Nanobody swaps against a transcriptional regulator from Alphaproteobacteria

The surface this nanobody covers is mostly helical, with adjoining loops and a little strand, and it mixes nonpolar side chains with polar and charged ones. It belongs to a transcriptional regulator from Alphaproteobacteria, and the sequence shown may be just one domain of that protein. All structures and outcomes here are computed rather than measured, so every effect on binding is a prediction.

Target sequence: MLSGIQIKMARSALDWSLKDLADACGLSEKTIRRLESERMIQSTTVKTLTLVKSTLEAAGIEFLGTPDDRPGIRIGRPSSKCE

Starting nanobody: QVQLQESGGGLVQAGGSLRLSCAASGTDFVFPYMGWYRQAPGKEREFVAAIHITGDAKYADSVKGRFTISRDNAKNTVYLQMNSLKPEDTAVYYCAVAAVNRRSYSLRSYWGQGTQVTVSS

Modelled complex:
């Protein structure tokens, strides 16, 4: 479970625009803006959240905490899945 | 630097099949989203299909049920299997990838040179 602020933190840390994240996820900028505005991203958006979360994790983001308990991020080098 | 190697285009009779391939390479890059666009003469470039690193795929309405996109994450290669081809599928097909540099975190789009697909009636 992620909050919109955690997505915004991650995108900002990577220095990505809304368009950058949208393009990397295969989503619209409107969709990204909507997700970033939500305090607690609803379970009914699980597919969209999975695309965004997986994209940001592949780029090197680690999500920490929960929407209700110290929501945050850590930046690290992306791991190689094929090693 | 990111390089894209496209293959698989050509001439085919209506009702036939072709398989396009695009291998993306680049030291320290990851490719969260890969896909295909096409451009027929005198028309705007249009979306065909794309696939996320998770395997989630999207298709333009005009190709649903006929085209299948897949990817091999170990090889960073995206494939487009095109079945039941129609003359209106005639276009230059471009591989397009979102590429993230794992060191700088920069994101850029890269485009292939294009592969001609011609479907004769």
């Amino acid at each position: 479970m992620l909050s919109g602020i955690q997505i915004k933190m991650a995108r900002s840390a990577l220095d990505w625009s809304l368009k950058d994240l949208a393009d990397a996820c295969g989503l619209s900028e409107k969709t990204i803006r909507r997700l970033e505005s939500e305090r607690m991203i609803q379970s009914t958006t699980v597919k969209t959240l999975t695309l965004v979360k997986s994209t940001l994790e592949a780029a090197g983001i680690e999500f920490l905490g929960t929407p209700d308990d110290r929501p945050g991020i850590r930046i690290g080098r992306p791991s190689s899945k094929c090693e | 630097q990111v390089q894209l190697q496209e293959s698989g285009g050509g001439l085919v009779q209506a009702g036939g099949s072709l398989r396009l391939s695009c291998a993306a390479s680049g030291t320290d890059f990851v490719f969260p989203y890969m896909g295909w666009y096409r451009q027929a003469p005198g028309k705007e470039r249009e979306f065909v299909a794309a696939i996320h690193i998770t395997g989630d795929a999207k298709y333009a309405d005009s190709v649903k049920g006929r085209f299948t996109i897949s990817r091999d994450n170990a090889k960073n290669t995206v494939y487009l299997q095109m079945n039941s081809l129609k003359p209106e599928d005639t276009a230059v097909y471009y591989c397009a990838v979102a590429a993230v540099n794992r060191r700088s975190y920069s994101l850029r789009s890269y485009w292939g040179q294009g592969t001609q697909v011609t479907v004769s009636s």

Numbering runs sequentially along each chain and follows no antibody scheme. At the start, the binder meets the target through V30, P32 and Y33 in its CDR1 loop, H52, D56 and K58 in CDR2, and V100, R102, R103, Y105 and L107 in CDR3. Every swap is in the binder. Each variant is built on and compared with the incumbent, the best design so far.

1. Does the variant with V100K and R102L show enhanced predicted affinity over the starting design? No, it is greatly diminished. In CDR3, V100 rests against the target's W16 and A59, and R102 against its P78. Neither replacement can be placed reliably. Putting a charged lysine at a nonpolar contact is a plausible cause, but the swaps arrive together and their effects cannot be separated.

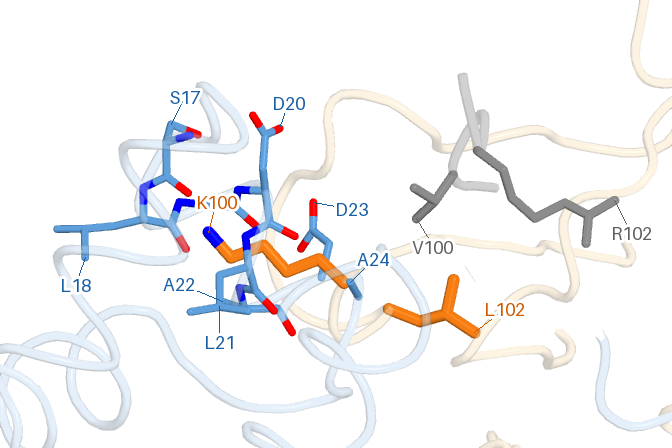
V100K and R102L, laid onto the earlier design's pose near target residues S17 to A24, with old side chains gray, new ones orange and target residues blue. Only one of the repeated predictions is pictured each time, with dashes for its possible hydrogen bonds; only those that persist from model to model count as bonds in the text.

2. True or false: V30I with L107N would boost the binder's predicted affinity. False; it goes down. In CDR1, isoleucine keeps valine's contact with the target's A58. In CDR3, L107 lies against the target's W16, D20 and A24, whereas asparagine loses A24 and gains a hydrogen bond to the D20 backbone. That bond may not repay the lost nonpolar packing, though V30I could also contribute.

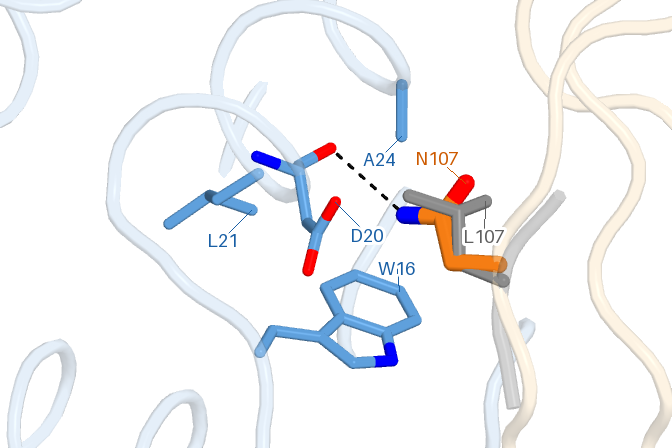
L107N beside target residues W16, D20, L21 and A24.

3. Would dropping the variant with P32R and R103D mean missing a better predicted binder? No, drop it; modelled binding declines sharply. P32 in CDR1 touches the target's T55, while R103 in CDR3 sits near the target's R77, another positive charge. Reversing the binder's charge looks attractive on paper, yet neither new residue finds a dependable position. Replacing a compact, rigid proline may mask any benefit.

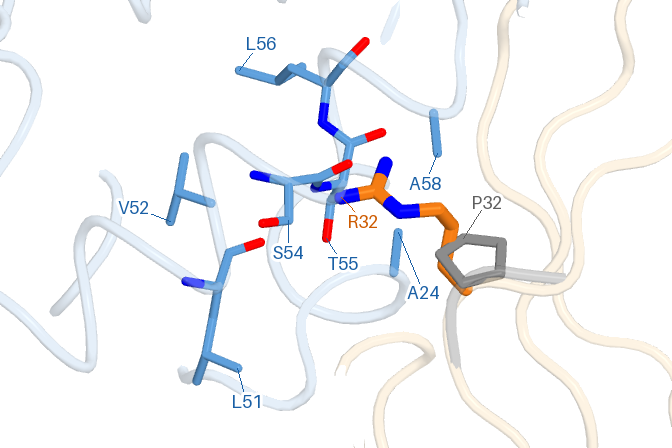
P32R, laid onto the earlier design's pose, with target residues including L51, S54, T55 and A58.

4. Does Y105I enhance predicted affinity over the incumbent, still the starting design? No, it diminishes it greatly. This CDR3 tyrosine nestles against the target's L14, A59 and I75, and its backbone forms a hydrogen bond with the target's W16. With isoleucine, the arrangement becomes uncertain. Being hydrophobic is apparently not enough here, perhaps because a short, branched side chain lacks the ring's reach.

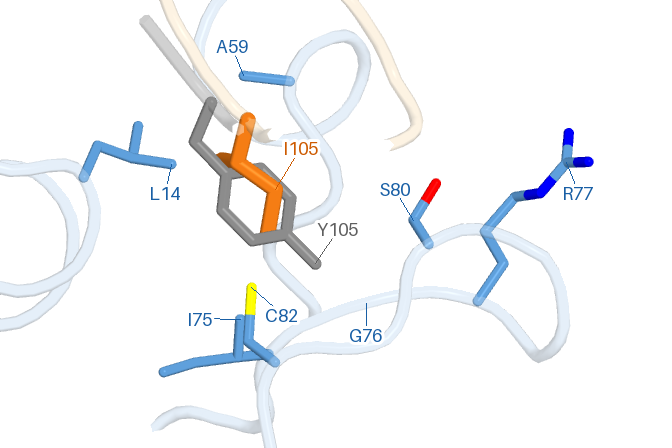
Y105I with target residues including L14, A59, I75 and R77.

5. True or false: Y105D would raise the computed affinity. False; it falls steeply. The tyrosine's contacts with the target's L14, A59 and I75 give way to no clear placement for aspartate. A small, charged group is costly to bury among nonpolar residues, and this result, like that for isoleucine, suggests that the patch suits a large aromatic side chain.

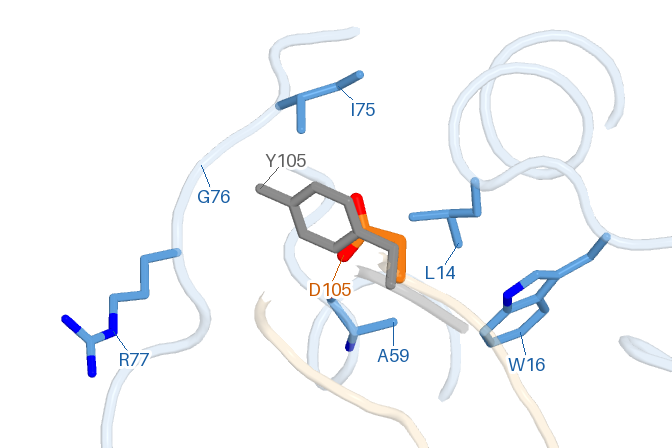
Y105D, laid onto the earlier design's pose, near target residues L14, W16, A59 and I75.

6. Suppose Y33S is left off the panel. Is a better predicted binder lost? No, modelled binding declines. Y33 in CDR1 spreads over the target's A24, C25 and G26, where a helix runs into a loop, while serine only grazes A24. Serine is probably too small to cover this spot. The binder's R103 also moves away from the target's like-charged R77, without rescuing the variant.

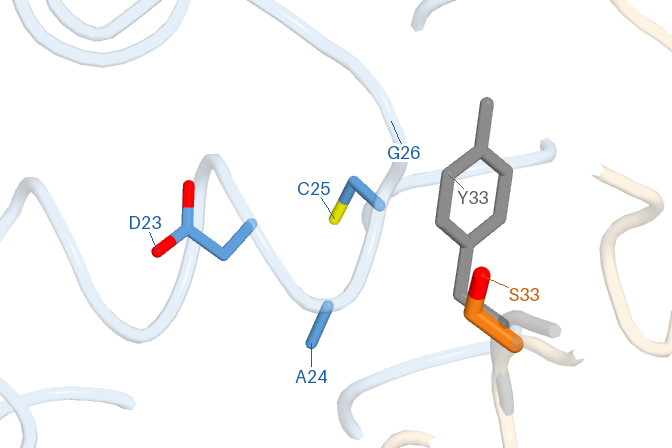
Y33S beside target residues D23, A24, C25 and G26.

7. Does the H52E variant show enhanced predicted affinity? No, it is much diminished. H52 in CDR2 lies against the target's C25 and L51 and forms hydrogen bonds with that L51's backbone and with the target's T55. Glutamate has no well-defined placement. Its carboxylate cannot donate a hydrogen bond and offers no ring for packing, which may explain the loss.

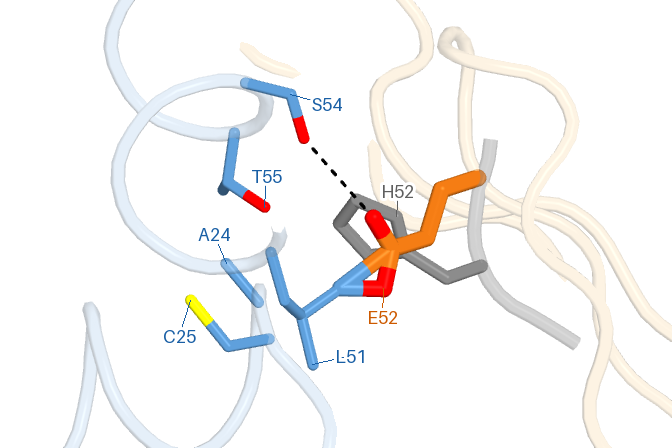
H52E among target residues A24, C25, L51, S54 and T55.

8. True or false: D28E with V30L would strengthen predicted binding. False; it weakens. Both positions lie in CDR1, where D28 has no lasting contact with the target and V30 touches the target's A58. Each swap lengthens a side chain while keeping its character, but the model cannot say where either ends up. The contacts do not reveal which is responsible.

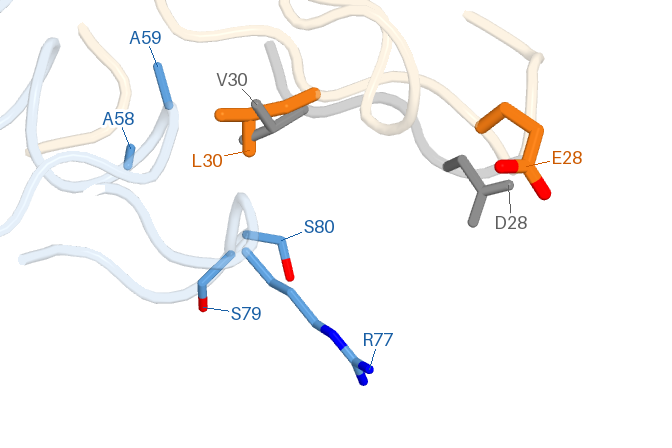
D28E and V30L with target residues A58, A59, R77, S79 and S80.

9. Would skipping Y33F mean passing over a better predicted binder? No, modelled binding declines. Phenylalanine keeps the CDR1 ring against the target's C25 and G26 but no longer reaches its A24. The missing hydroxyl has no identified hydrogen bond to the target, so the only visible difference is a smaller footprint, which need not be the cause.

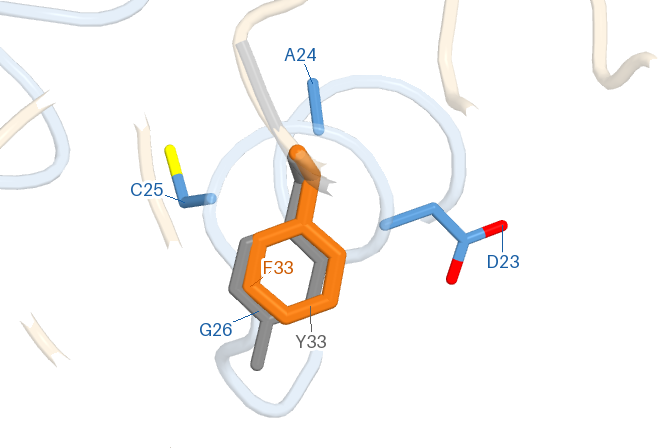
Y33F beside target residues D23, A24, C25 and G26.

10. Does R102W enhance predicted affinity over the incumbent? No, it diminishes it. Arginine at this CDR3 position touches the target's P78, and tryptophan touches both R77 and P78. The binder's R103 also ceases to crowd the charge of the target's R77. These changes look helpful, so the contacts do not explain the result.

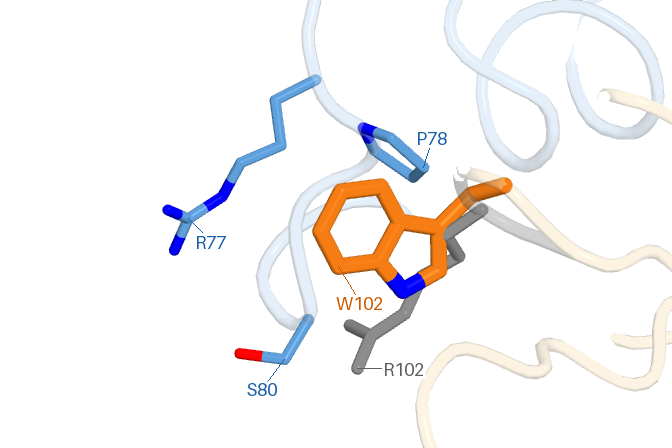
R102W next to target residues R77, P78 and S80.

11. True or false: D28G would boost the binder's predicted affinity. True, it goes up, and this variant becomes the incumbent. Neither aspartate nor glycine at this CDR1 position holds a contact with the target. Elsewhere, the binder's R102 gains a hydrogen bond to the target's A58 backbone and a contact with its A59, while the binder's R103 leaves the target's R77. The effect seems indirect, perhaps arising from a freer backbone or the removal of a charge.

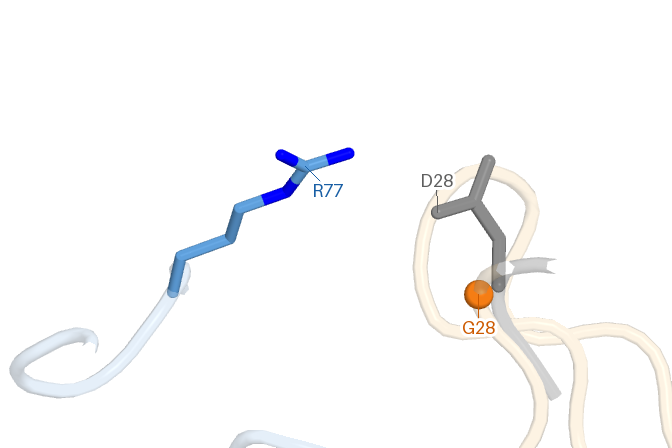
D28G shown with target residue R77.

12. Would dropping Y33L from the panel mean missing a better predicted binder? Yes, keep it; modelled binding improves, and Y33L joins D28G in the incumbent. Before the swap, the CDR1 tyrosine touches the target's C25 and G26, while leucine here touches only G26. Contacts alone do not explain the gain. Leucine may fit better than a tiny serine or a flat ring, although serine and phenylalanine were tried without D28G.

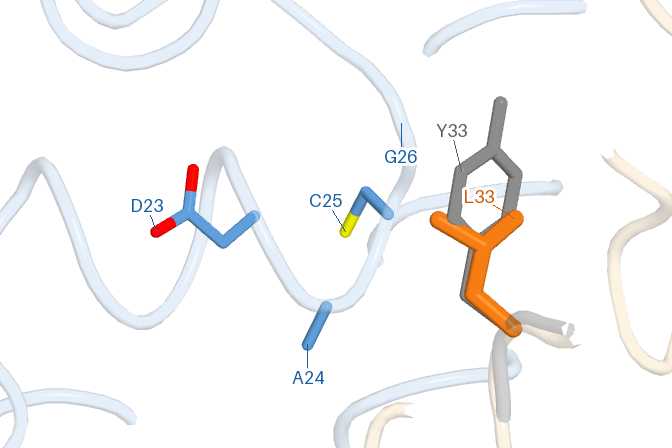
Y33L beside target residues D23, A24, C25 and G26.

13. Does the variant with I53L and D56Y show enhanced predicted affinity? Yes, and both CDR2 swaps pass into the incumbent. D56 forms a salt bridge with the target's K47 and touches its L51. Tyrosine gives up the bridge and lies across the target's K47, T50 and L51. Position 53 stays marginal, now brushing the target's S54 as well as A58. Broader packing along this helix may outweigh the ion pair, but neither swap is tested alone.

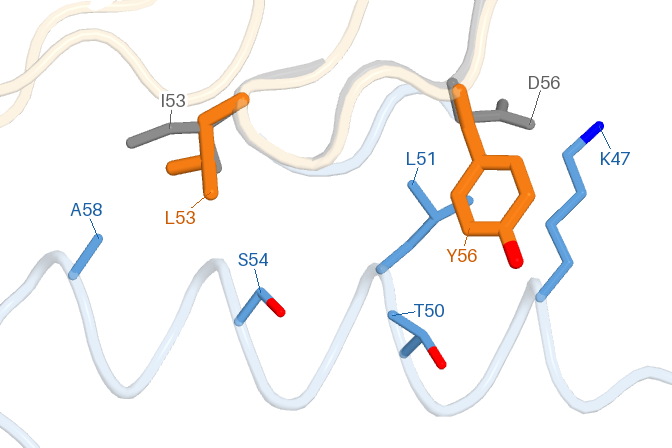
I53L and D56Y with target residues K47, T50, L51, S54 and A58.

14. True or false: H52I with Y105S would raise the computed affinity. False; it drops far below the incumbent's. Isoleucine cannot reproduce H52's hydrogen bonds to the target's L51 backbone and T55, and serine lacks the ring that Y105 sets against the target's L14 and I75. Neither new residue is placed with certainty. Both positions have already proved sensitive to single swaps, so either could account for the loss.

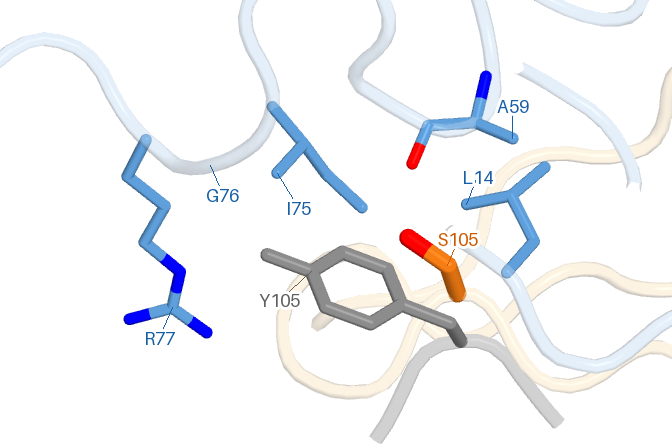
Y105S, laid onto the earlier design's pose, near target residues L14, A59 and I75.

15. Suppose H52Y is set aside. Is a better predicted binder missed? No, modelled binding declines sharply. Tyrosine still touches the target's C25 and L51, but trades histidine's hydrogen bonds for a bond to the C25 backbone. The binder's V30, P32 and L33 lose the target's A58, T55 and G26, respectively. V30 instead meets the target's P78 and S79, and the binder's L53 meets the target's S80. The larger ring appears to push the binder out of register.

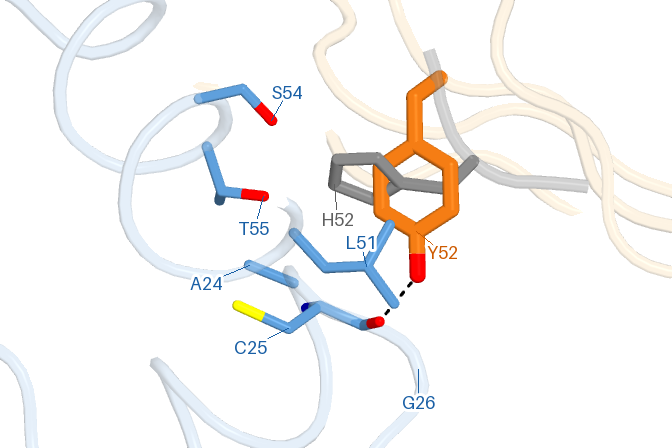
H52Y among target residues including C25, G26, L51 and T55.

16. Does H52W enhance predicted affinity over the incumbent? No, it diminishes it severely. Tryptophan, like histidine, has a ring nitrogen that can donate a hydrogen bond, yet it finds no convincing position at the target's C25, L51 and T55. Its fused rings are probably too bulky to reproduce histidine's geometry in CDR2.

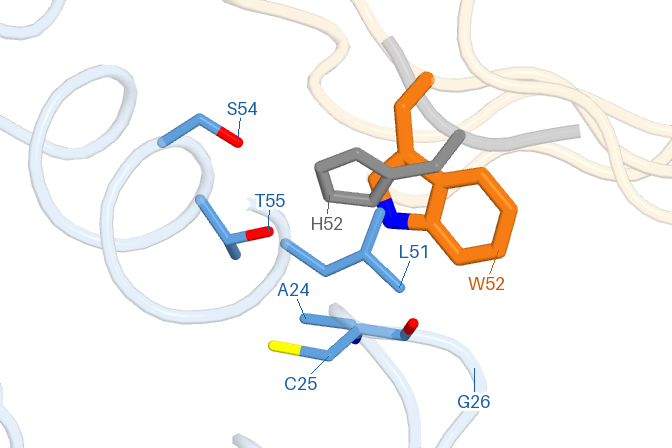
H52W among target residues including C25, G26, L51 and T55.

17. True or false: H52V would strengthen predicted binding. False; it weakens greatly. Valine is small and nonpolar, with no side-chain group to bond to the target's L51 backbone or T55, and its placement is unresolved. Since smaller, larger and acidic replacements all fare badly, this CDR2 site seems to need histidine's combination of shape and hydrogen bonding.

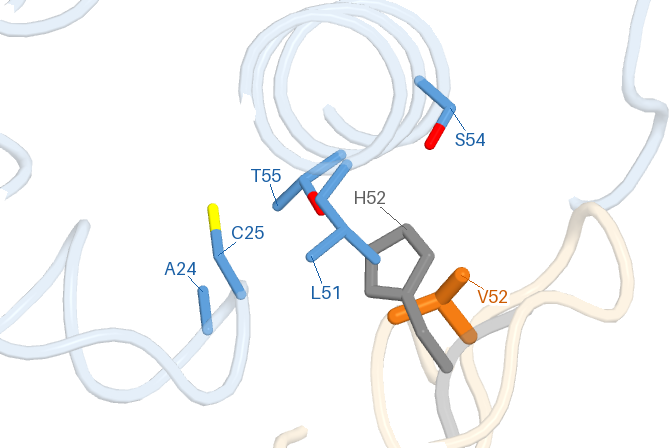
H52V among target residues A24, C25, L51, S54 and T55.

18. Would leaving out the variant with V30T and L33I cost a better predicted binder? No, modelled binding declines. In CDR1, threonine replaces packing against the target's A58 with a hydrogen bond to its backbone. Isoleucine shifts from the target's C25 and G26 to A24, which the binder's P32 now also touches. In CDR2, H52 loses its bond to the target's L51 backbone and Y56 loses the target's T50. Either swap may be disturbing the neighbouring loop.

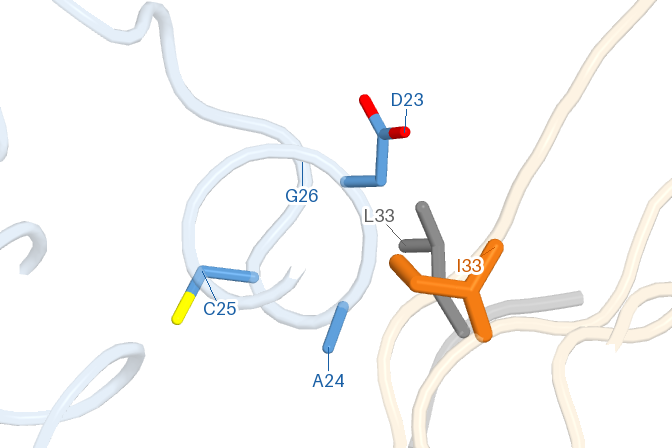
L33I beside target residues D23, A24, C25 and G26.

19. Does the variant with L53G and V100L show enhanced predicted affinity? No, it is diminished. Glycine gives up CDR2's light touch on the target's S54 and A58, while leucine in CDR3 keeps valine's contacts with the target's W16 and A59. The binder's V30, P32 and L33 also lose the target's A58, T55 and C25, respectively. Loosened CDR1 packing may explain the decline, though it cannot be assigned to one swap.

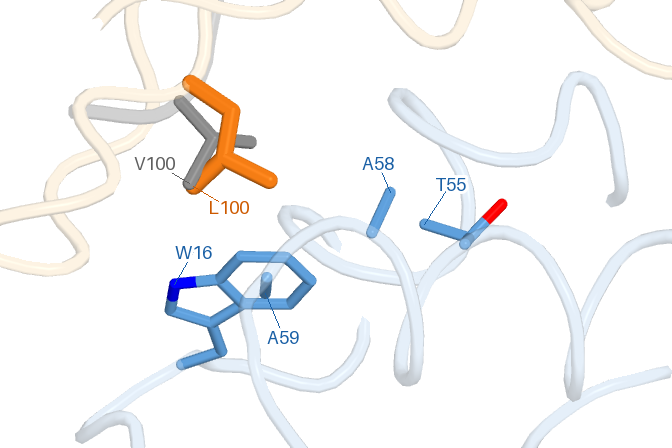
V100L with target residues W16, T55, A58 and A59.

The best design overall is variant 13, which carries D28G, Y33L, I53L and D56Y. It is predicted to bind far better than the starting design, and its interface is modelled with confidence.

Final sequence: QVQLQESGGGLVQAGGSLRLSCAASGTGFVFPLMGWYRQAPGKEREFVAAIHLTGYAKYADSVKGRFTISRDNAKNTVYLQMNSLKPEDTAVYYCAVAAVNRRSYSLRSYWGQGTQVTVSS

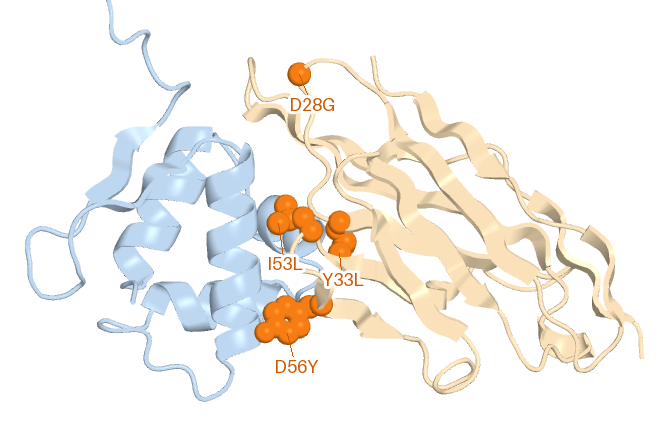
The whole final complex, with the target pale blue, the binder pale orange and the side chains that differ from the start as orange spheres.

Against this target, the predictions favor keeping the binder's H52 and Y105 above all. Histidine supplies a compact ring against the target's C25 and L51, with hydrogen bonds to the L51 backbone and T55. Tyrosine supplies an aromatic surface for the target's L14 and I75 and a backbone bond to its W16. Around them, the favored design keeps nonpolar V30 and P32 on the target's A58 and T55, and V100 and L107 around the target's W16, although these binder positions are only tested in paired swaps.

The predictions also favor glycine at binder position 28, leucine at 33, which reaches the target's C25 and G26 in the final model, and tyrosine at 56 together with leucine at 53. They disfavor every tested replacement of H52 or Y105, serine or phenylalanine at 33, tryptophan at 102, and swaps that pull CDR1 off its contacts. An added hydrogen bond or a relieved repulsion is no guarantee of better predicted binding, and even the best design keeps its R103 beside the target's R77.